Designing a minibinder against an ASCH domain-containing protein

The surface covered by this binder belongs to an ASCH domain-containing protein from Apatococcus. It spans the start of the target chain, a short helix, and several strands and loops, mixing prolines and other nonpolar residues with charged ones. The binder has 64 residues, arranged as three helices and a charged tail.

Target sequence: MSGTPVIGLECKAAWCDLLLSGRKSVESRTYPLPEPCIGQKIWLLASGGTENVSSLGDTVAPGCADAEIVGWVSFGSVMSYQSQAEWEQDASRHCVSAHSPYAWKPGVTTEIYAWEVASRGRLAVPQPLPAMERLKRSLYMLQSEPEGRMS

Starting binder: NEEEEEEAARRLFEEFMRAAKAGNRAAVAAALERARQSVSPRVFRRFLRKLFRVFGGDDDRRDR

Co-folded model of the target and the binder:
């Protein structure tokens, strides 16, 4: 039961699959990954439901069915796109189409951050959520590290 | 008790900030791992809350 807390990121399941397969080598967000998280294992909390709508609350009870842990990523660096053109030129890495709800929005978006994947690991079997709480944005503190074999 | 855990977390946070200010990425990662290994889970949770208060910025909107 007792474990040292670890960090998780809520991320829709299809994007988790792209990250864990290696096809997506950049996670594209409107905020930078906090400096202490860079280089650290970040567990992916794969959720369903409507794109761009969070499925998890601020406090999550163990066994909550709204997401599952599918693996982890470590981001080695963070950079920012300073323009829509720059962001579009990197589409092969971030995998976000211009029609996505996550796309650069002319007249609205002023910058997007690229969290560059350094390493990853997929769990052989998705794991249920432990108790956890939201720290900031879509980042969560999991009370314990997921137990399970990597695939 | 809670007061001792808070003080331990505060001390750990100050130690981490000194390492982060003086070091490169590797020094920050090492400081975080030392923190993880050196204290109880309860102290480490308090430390993480302090950490994200400082490094998480003011905007708390979710994007996914």
């Amino acid at each position: 039961m007792s474990g040292t807390p670890v960090i998780g990121l809520e991320c829709k399941a299809a994007w988790c699959d792209l990250l864990l397969s290696g096809r997506k080598s950049v996670e594209s967000r409107t905020y930078p990954l906090p400096e202490p998280c860079i280089g650290q294992k970040i567990w992916l909390l794969a959720s369903g439901g409507t794109e761009n709508v969070s499925s998890l609350g601020d406090t999550v009870a163990p066994g909550c069915a709204d997401a599952e842990i599918v693996g982890w990523v470590s981001f080695g660096s963070v950079m920012s796109y300073q323009s829509q053109a720059e962001w579009e030129q990197d589409a092969s890495r971030h995998c976000v189409s211009a029609h996505s709800p996550y796309a650069w929005k002319p007249g609205v978006t002023t910058e997007i951050y690229a969290w560059e994947v350094a390493s990853r690991g997929r769990l052989a079997v998705p794991q249920p959520l432990p108790a956890m709480e939201r720290l900031k944005r879509s980042l969560y503190m999991l009370q314990s590290e997921p137990e399970g074999r990597m695939s | 008790n809670e007061e001792e855990e808070e003080e331990a977390a505060r001390r750990l946070f100050e130690e981490f900030m000194r390492a982060a200010k003086a070091g490169n990425r590797a020094a920050v990662a090492a400081a975080l791992e030392r923190a993880r290994q050196s204290v109880s889970p309860r102290v480490f949770r308090r430390f993480l809350r302090k950490l994200f208060r400082v490094f998480g910025g003011d905007d708390d909107r979710r994007d996914r």

Every structure and every change in binding described here is a computational prediction, unconfirmed by measurement. Each trial mutates the parent sequence, meaning the best design so far, and is compared with it.

Trial 1. Were the binder to take on F to M at position 52, the predicted result would be improved binding. In the third helix, F52 lies against the target's I7, P34, C37, L135 and L139. Methionine gives up I7, keeps the others and adds P36, while binder F16 gains target E35. A flexible nonpolar chain may fit this patch better than a rigid ring. M52 is carried forward.

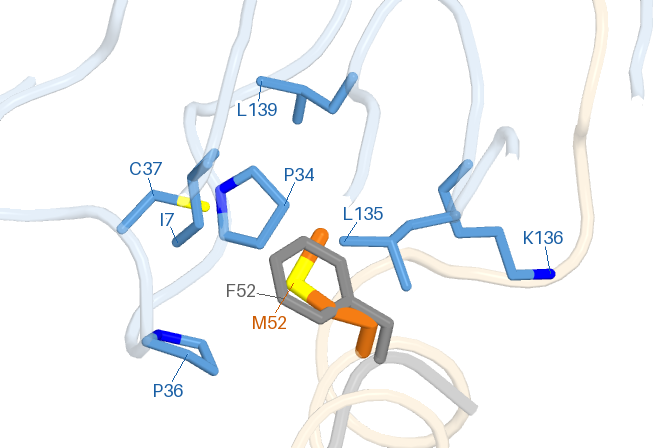
F to M at position 52 near target P34, P36, C37 and L135, with the old side chain gray, the new one orange and target residues blue. The close-ups each come from a single predicted structure, whose polar contacts are dashed; the text counts only contacts that most of the models share.

Trial 2. With R to M at position 45 and R to I at position 64, the binder's predicted hold loosens greatly. In the third helix, M45 keeps target M141 but loses P5 and a hydrogen bond to Q143. The terminal I64 abandons target S28, R29 and Y102 for a patch around E10 and K12. Either change could be responsible.

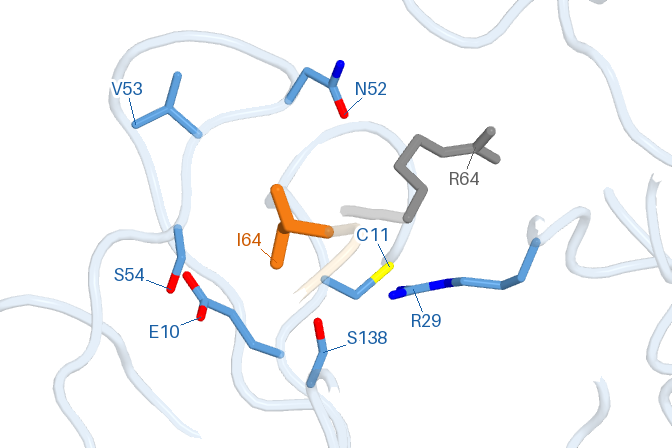
R to I at position 64, near target E10, R29 and N52.

Trial 3. The variant with F to Y at position 16, F to N at 55, D to F at 59 and R to K at 61 is predicted to be a much weaker binder than the parent sequence. No reliable complex emerges. Both original phenylalanines cover target E35 and P36, so making them more polar may hurt, though the tail mutations could also contribute.

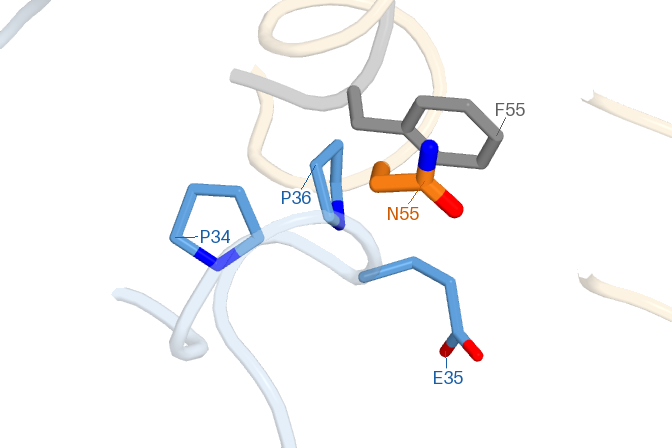
F to N at position 55, beside target P34, E35 and P36.

Trial 4. Judged against the parent sequence, D to S at position 63 gives a looser predicted hold. Both residues only graze the target, but nearby in the tail, D60 trades its bonds to target R134 for R137, and R61 loses its backbone hydrogen bond to R137. The aspartate may help position the tail.

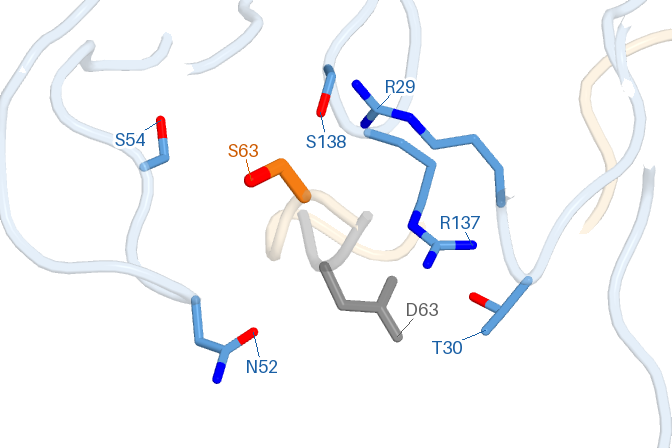
D to S at position 63, near target R29, S54 and S138.

Trial 5. With R to E at position 42, the modelled binder appears to bind about as tightly. Neither side chain makes lasting contact with the target from this third-helix position, which probably explains why reversing the charge is tolerated. The parent sequence stays.

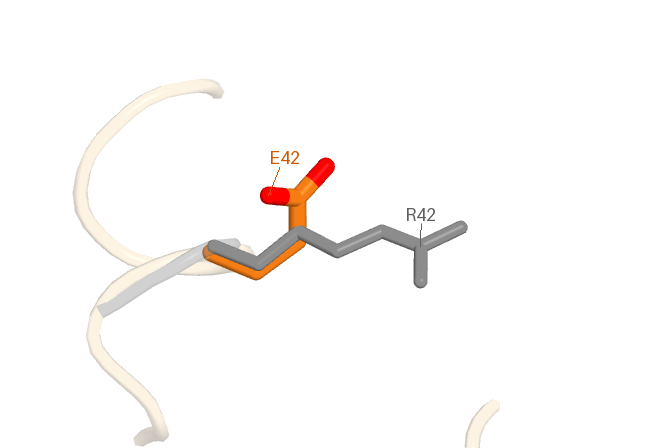
R to E at position 42, with no target residue close enough to draw.

Trial 6. F to W at position 44 together with D to H at 63 is expected to make the binder far inferior to the parent sequence. The model finds no dependable placement. Tryptophan may be too large where F44 meets target P5, or histidine may unsettle the tail.

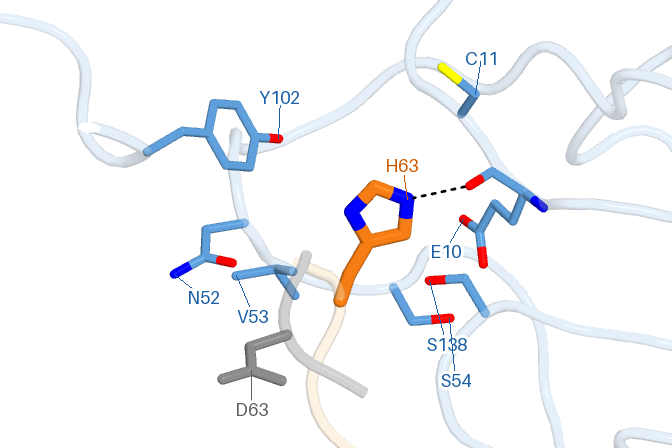
D to H at position 63, near target E10, N52 and S138.

Trial 7. Were the binder to adopt L to V at position 32 and E to D at 33, predicted binding would improve. In the second helix, V32 preserves the contact with target Q40, and D33 hydrogen-bonds to Q40 where glutamate had no steady partner. The binder's A29 backbone also bonds to Q40, suggesting that shorter side chains let the helix settle closer. Both mutations are kept.

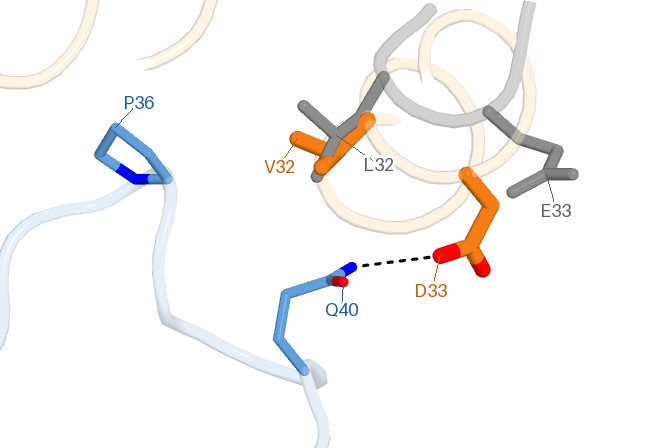
L to V at position 32 and E to D at 33, near target P36 and Q40.

Trial 8. With A to S at position 20, V to Q at 28, R to E at 42 and D to G at 59, the computed hold tightens. S20 in the first helix and Q28 in the second hydrogen-bond to target E35, which their nonpolar predecessors scarcely reached, and binder R25 regains a salt bridge to it. E42 remains out of contact and G59 only brushes the target. Satisfying the E35 carboxylate is a plausible explanation, though no mutation can be credited alone. All four enter the parent sequence.

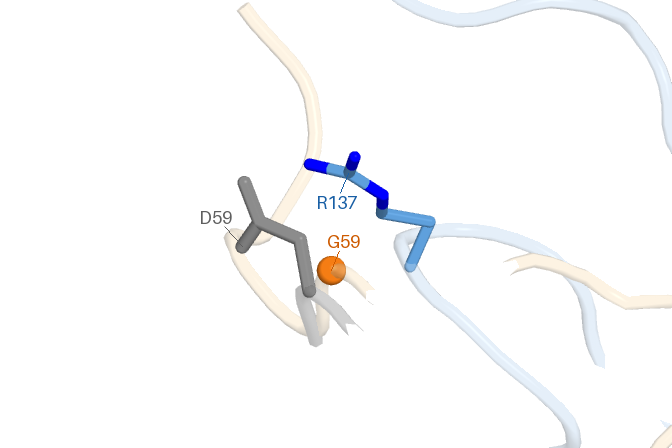
D to G at position 59, beside target R137.

Trial 9. The variant with R to H at position 45 and L to W at 51 is a far weaker binder in the prediction. It has no trustworthy bound structure. Histidine may fall short of arginine's reach to target P5, M141 and Q143, or tryptophan may crowd target P36, where leucine rests.

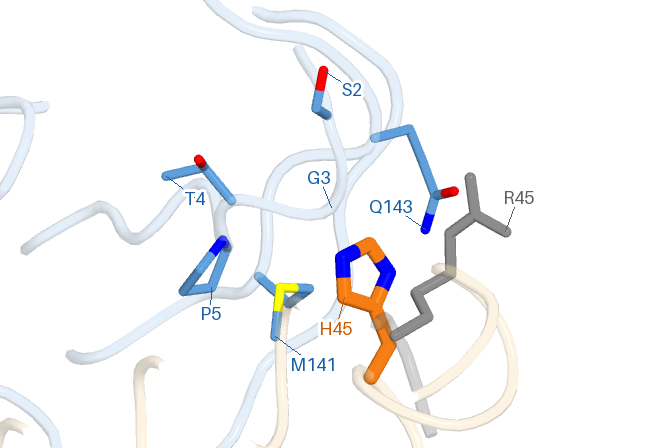
R to H at position 45, near target P5, M141 and Q143.

Trial 10. Against the parent sequence, R to K at position 25, F to M at 44, R to A at 62 and R to V at 64 give a looser modelled hold. K25 still pairs with target E35 but loses I38, and M44 still meets P5. A62 exchanges arginine's bonds to target S54, L56 and D58 for a backbone bond to S138, while V64 moves from Y102 toward E10. Binder Q28 also releases E35, so the cost cannot be localized.

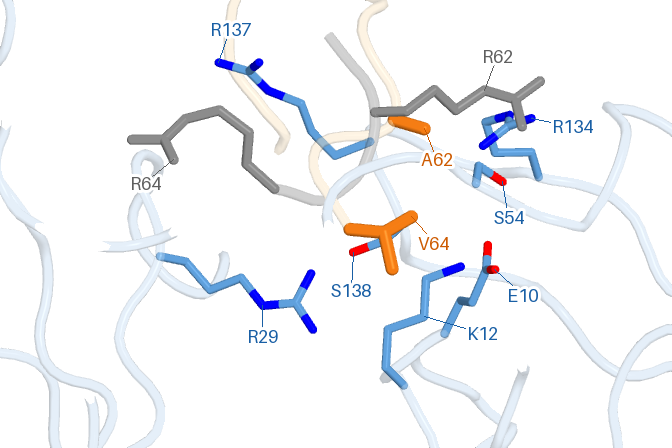
R to V at position 64 and R to A at 62, near target E10, S54 and S138.

Trial 11. With Q to L at position 28 and R to L at 61, the binder is predicted to bind about as tightly. L28 replaces the hydrogen bond to target E35 with nonpolar contact. L61 loses a backbone bond to target R137 but also removes a positive charge beside it. Gains and losses may cancel, and neither mutation is kept.

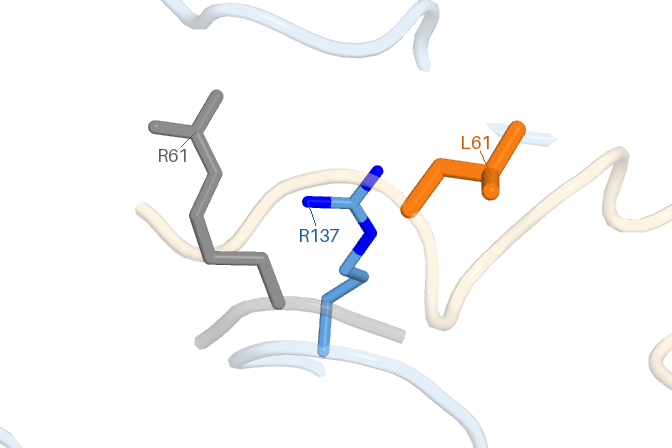
R to L at position 61 beside target R137, with the old binder laid onto the new pose.

Trial 12. F to L at position 16 with D to A at 63 is expected to leave the binder inferior to the parent sequence. The smaller L16 retains target P36 but no longer covers E35, and A63 loses a backbone hydrogen bond to target S138. Binder A29 and D33 also let go of Q40, so the disturbance seems to spread.

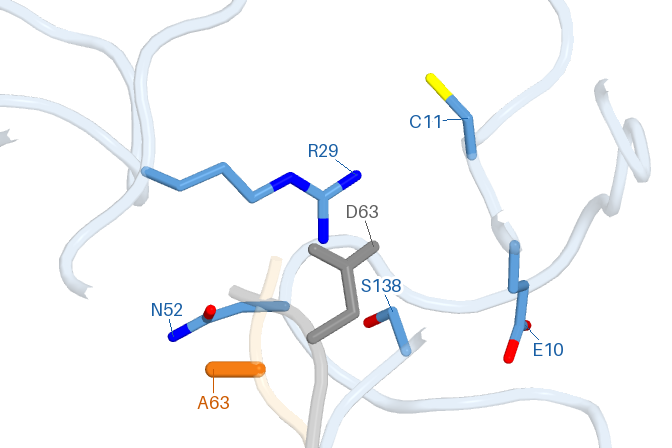
D to A at position 63, near target R29, N52 and S138.

Trial 13. Were the binder to take on R to K at position 62, predicted binding would be essentially unchanged. Lysine loses the salt bridge to target D58 and the hydrogen bond to S54, yet still lies along S54 and R134 and bonds to the L56 backbone. A long, positive side chain appears sufficient. The parent sequence keeps R62.

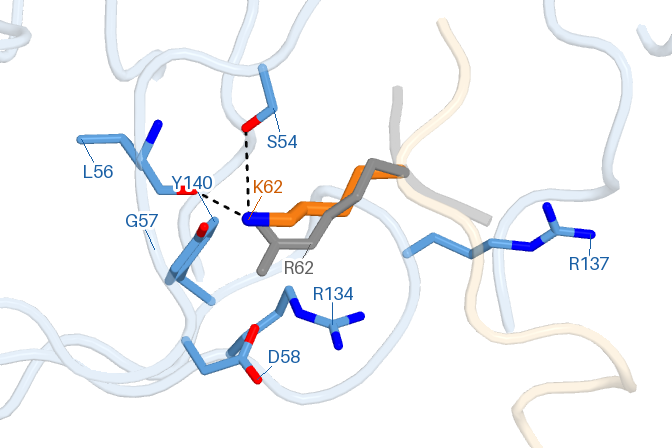
R to K at position 62, among target S54, L56, D58 and R134.

Trial 14. With L to K at position 51, R to S at 61, R to G at 62 and D to E at 63, the predicted hold loosens sharply. K51 leaves target P36, S61 and G62 lose the arginines' bonds, and E63 sits near the like-charged target E10. The whole binder shifts, and its S20 and R25 release target E35.

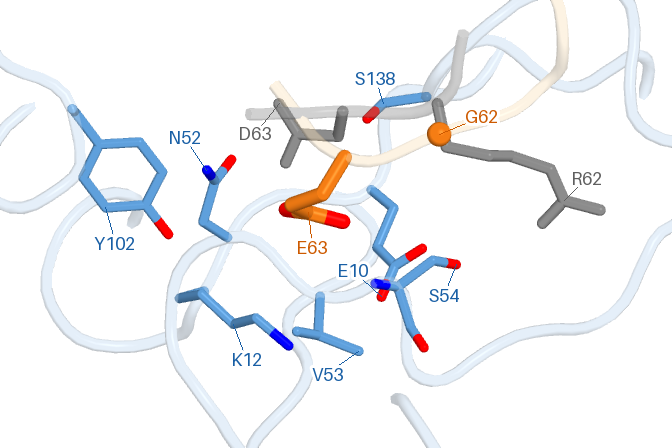
D to E at position 63 and R to G at 62, near target E10, S54 and S138.

Trial 15. The variant with F to K at position 44, R to K at 45, L to Y at 51 and R to D at 62 is computed to be much weaker than the parent sequence. No credible complex is obtained. Possible causes include a charge against target P5, a shorter reach toward Q143, a ring crowding P36, and an acid near target D58.

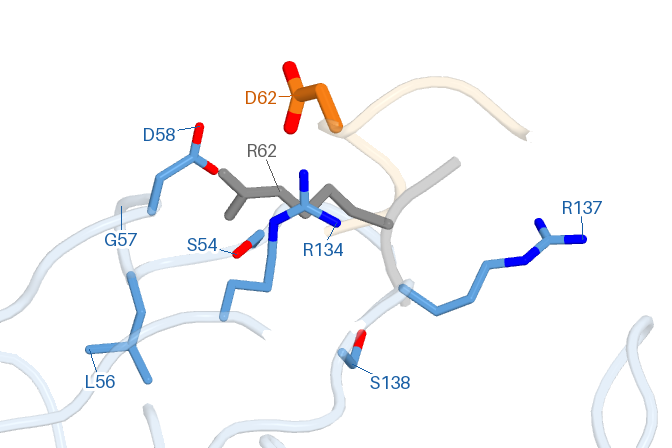
R to D at position 62 near target S54, D58 and R134, with the variant laid onto the earlier design's pose.

Trial 16. Judged against the parent sequence, Q to N at position 28 gives a far looser predicted hold. One methylene shorter, asparagine hardly reaches target E35, and binder F16 and S20 lose E35 too. Since valine and leucine were tolerated here, the trouble may be a polar group left without a partner.

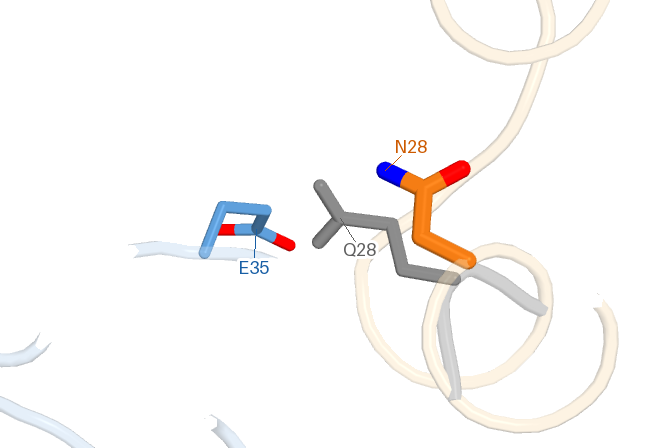
Q to N at position 28, beside target E35.

Trial 17. With R to H at position 49, the modelled binder appears to bind just about as tightly. In the third helix, histidine replaces the salt bridge to target E133 with a hydrogen bond, keeps M141 and adds L135. Binder R45 takes over the salt bridge, which may compensate. The mutation is not kept.

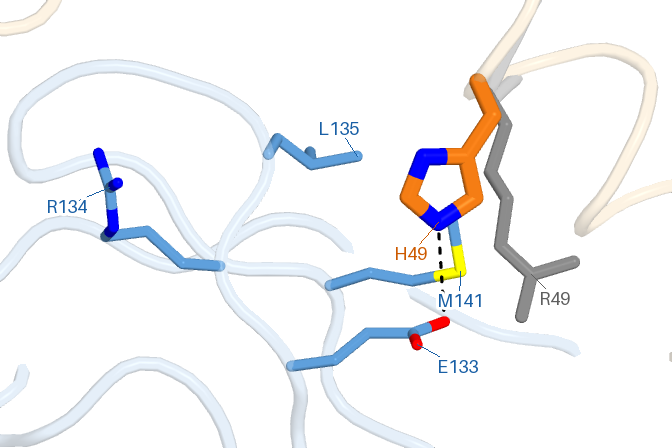
R to H at position 49, near target E133, L135 and M141.

The best design overall comes from trial 8, includes the mutations of trials 1 and 7, and is predicted to bind far better than the starting binder.

Final binder: NEEEEEEAARRLFEEFMRASKAGNRAAQAAAVDRARQSVSPEVFRRFLRKLMRVFGGDGDRRDR

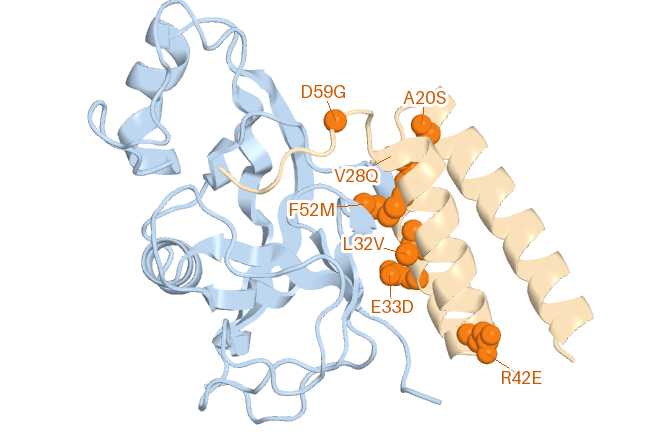
The final complex, with the target pale blue, the binder pale orange and the side chains that differ from the start as orange spheres.

The predictions favor a nonpolar core on the binder: methionine at 52 against target P34, P36, C37 and L135, with F16, L51 and F55 around target P36, F44 at P5, and L48 at I7 and M141. Polar partners border this core. Binder S20, R25 and Q28 engage target E35, D33 beside a compact V32 engages Q40, R45 reaches Q143, and arginine or histidine at 49 meets E133. In the tail, the predictions favor a long positive residue at 62 and aspartate at 63, while position 42 in the third helix accepts either charge.

The clearest changes to avoid are asparagine at 28 and serine at 63, each predicted to weaken binding on its own. Replacing F16, F44, R45, L51, F55 or R64 also accompanies weaker predicted binding, but only in combination with other mutations, so those warnings are less certain.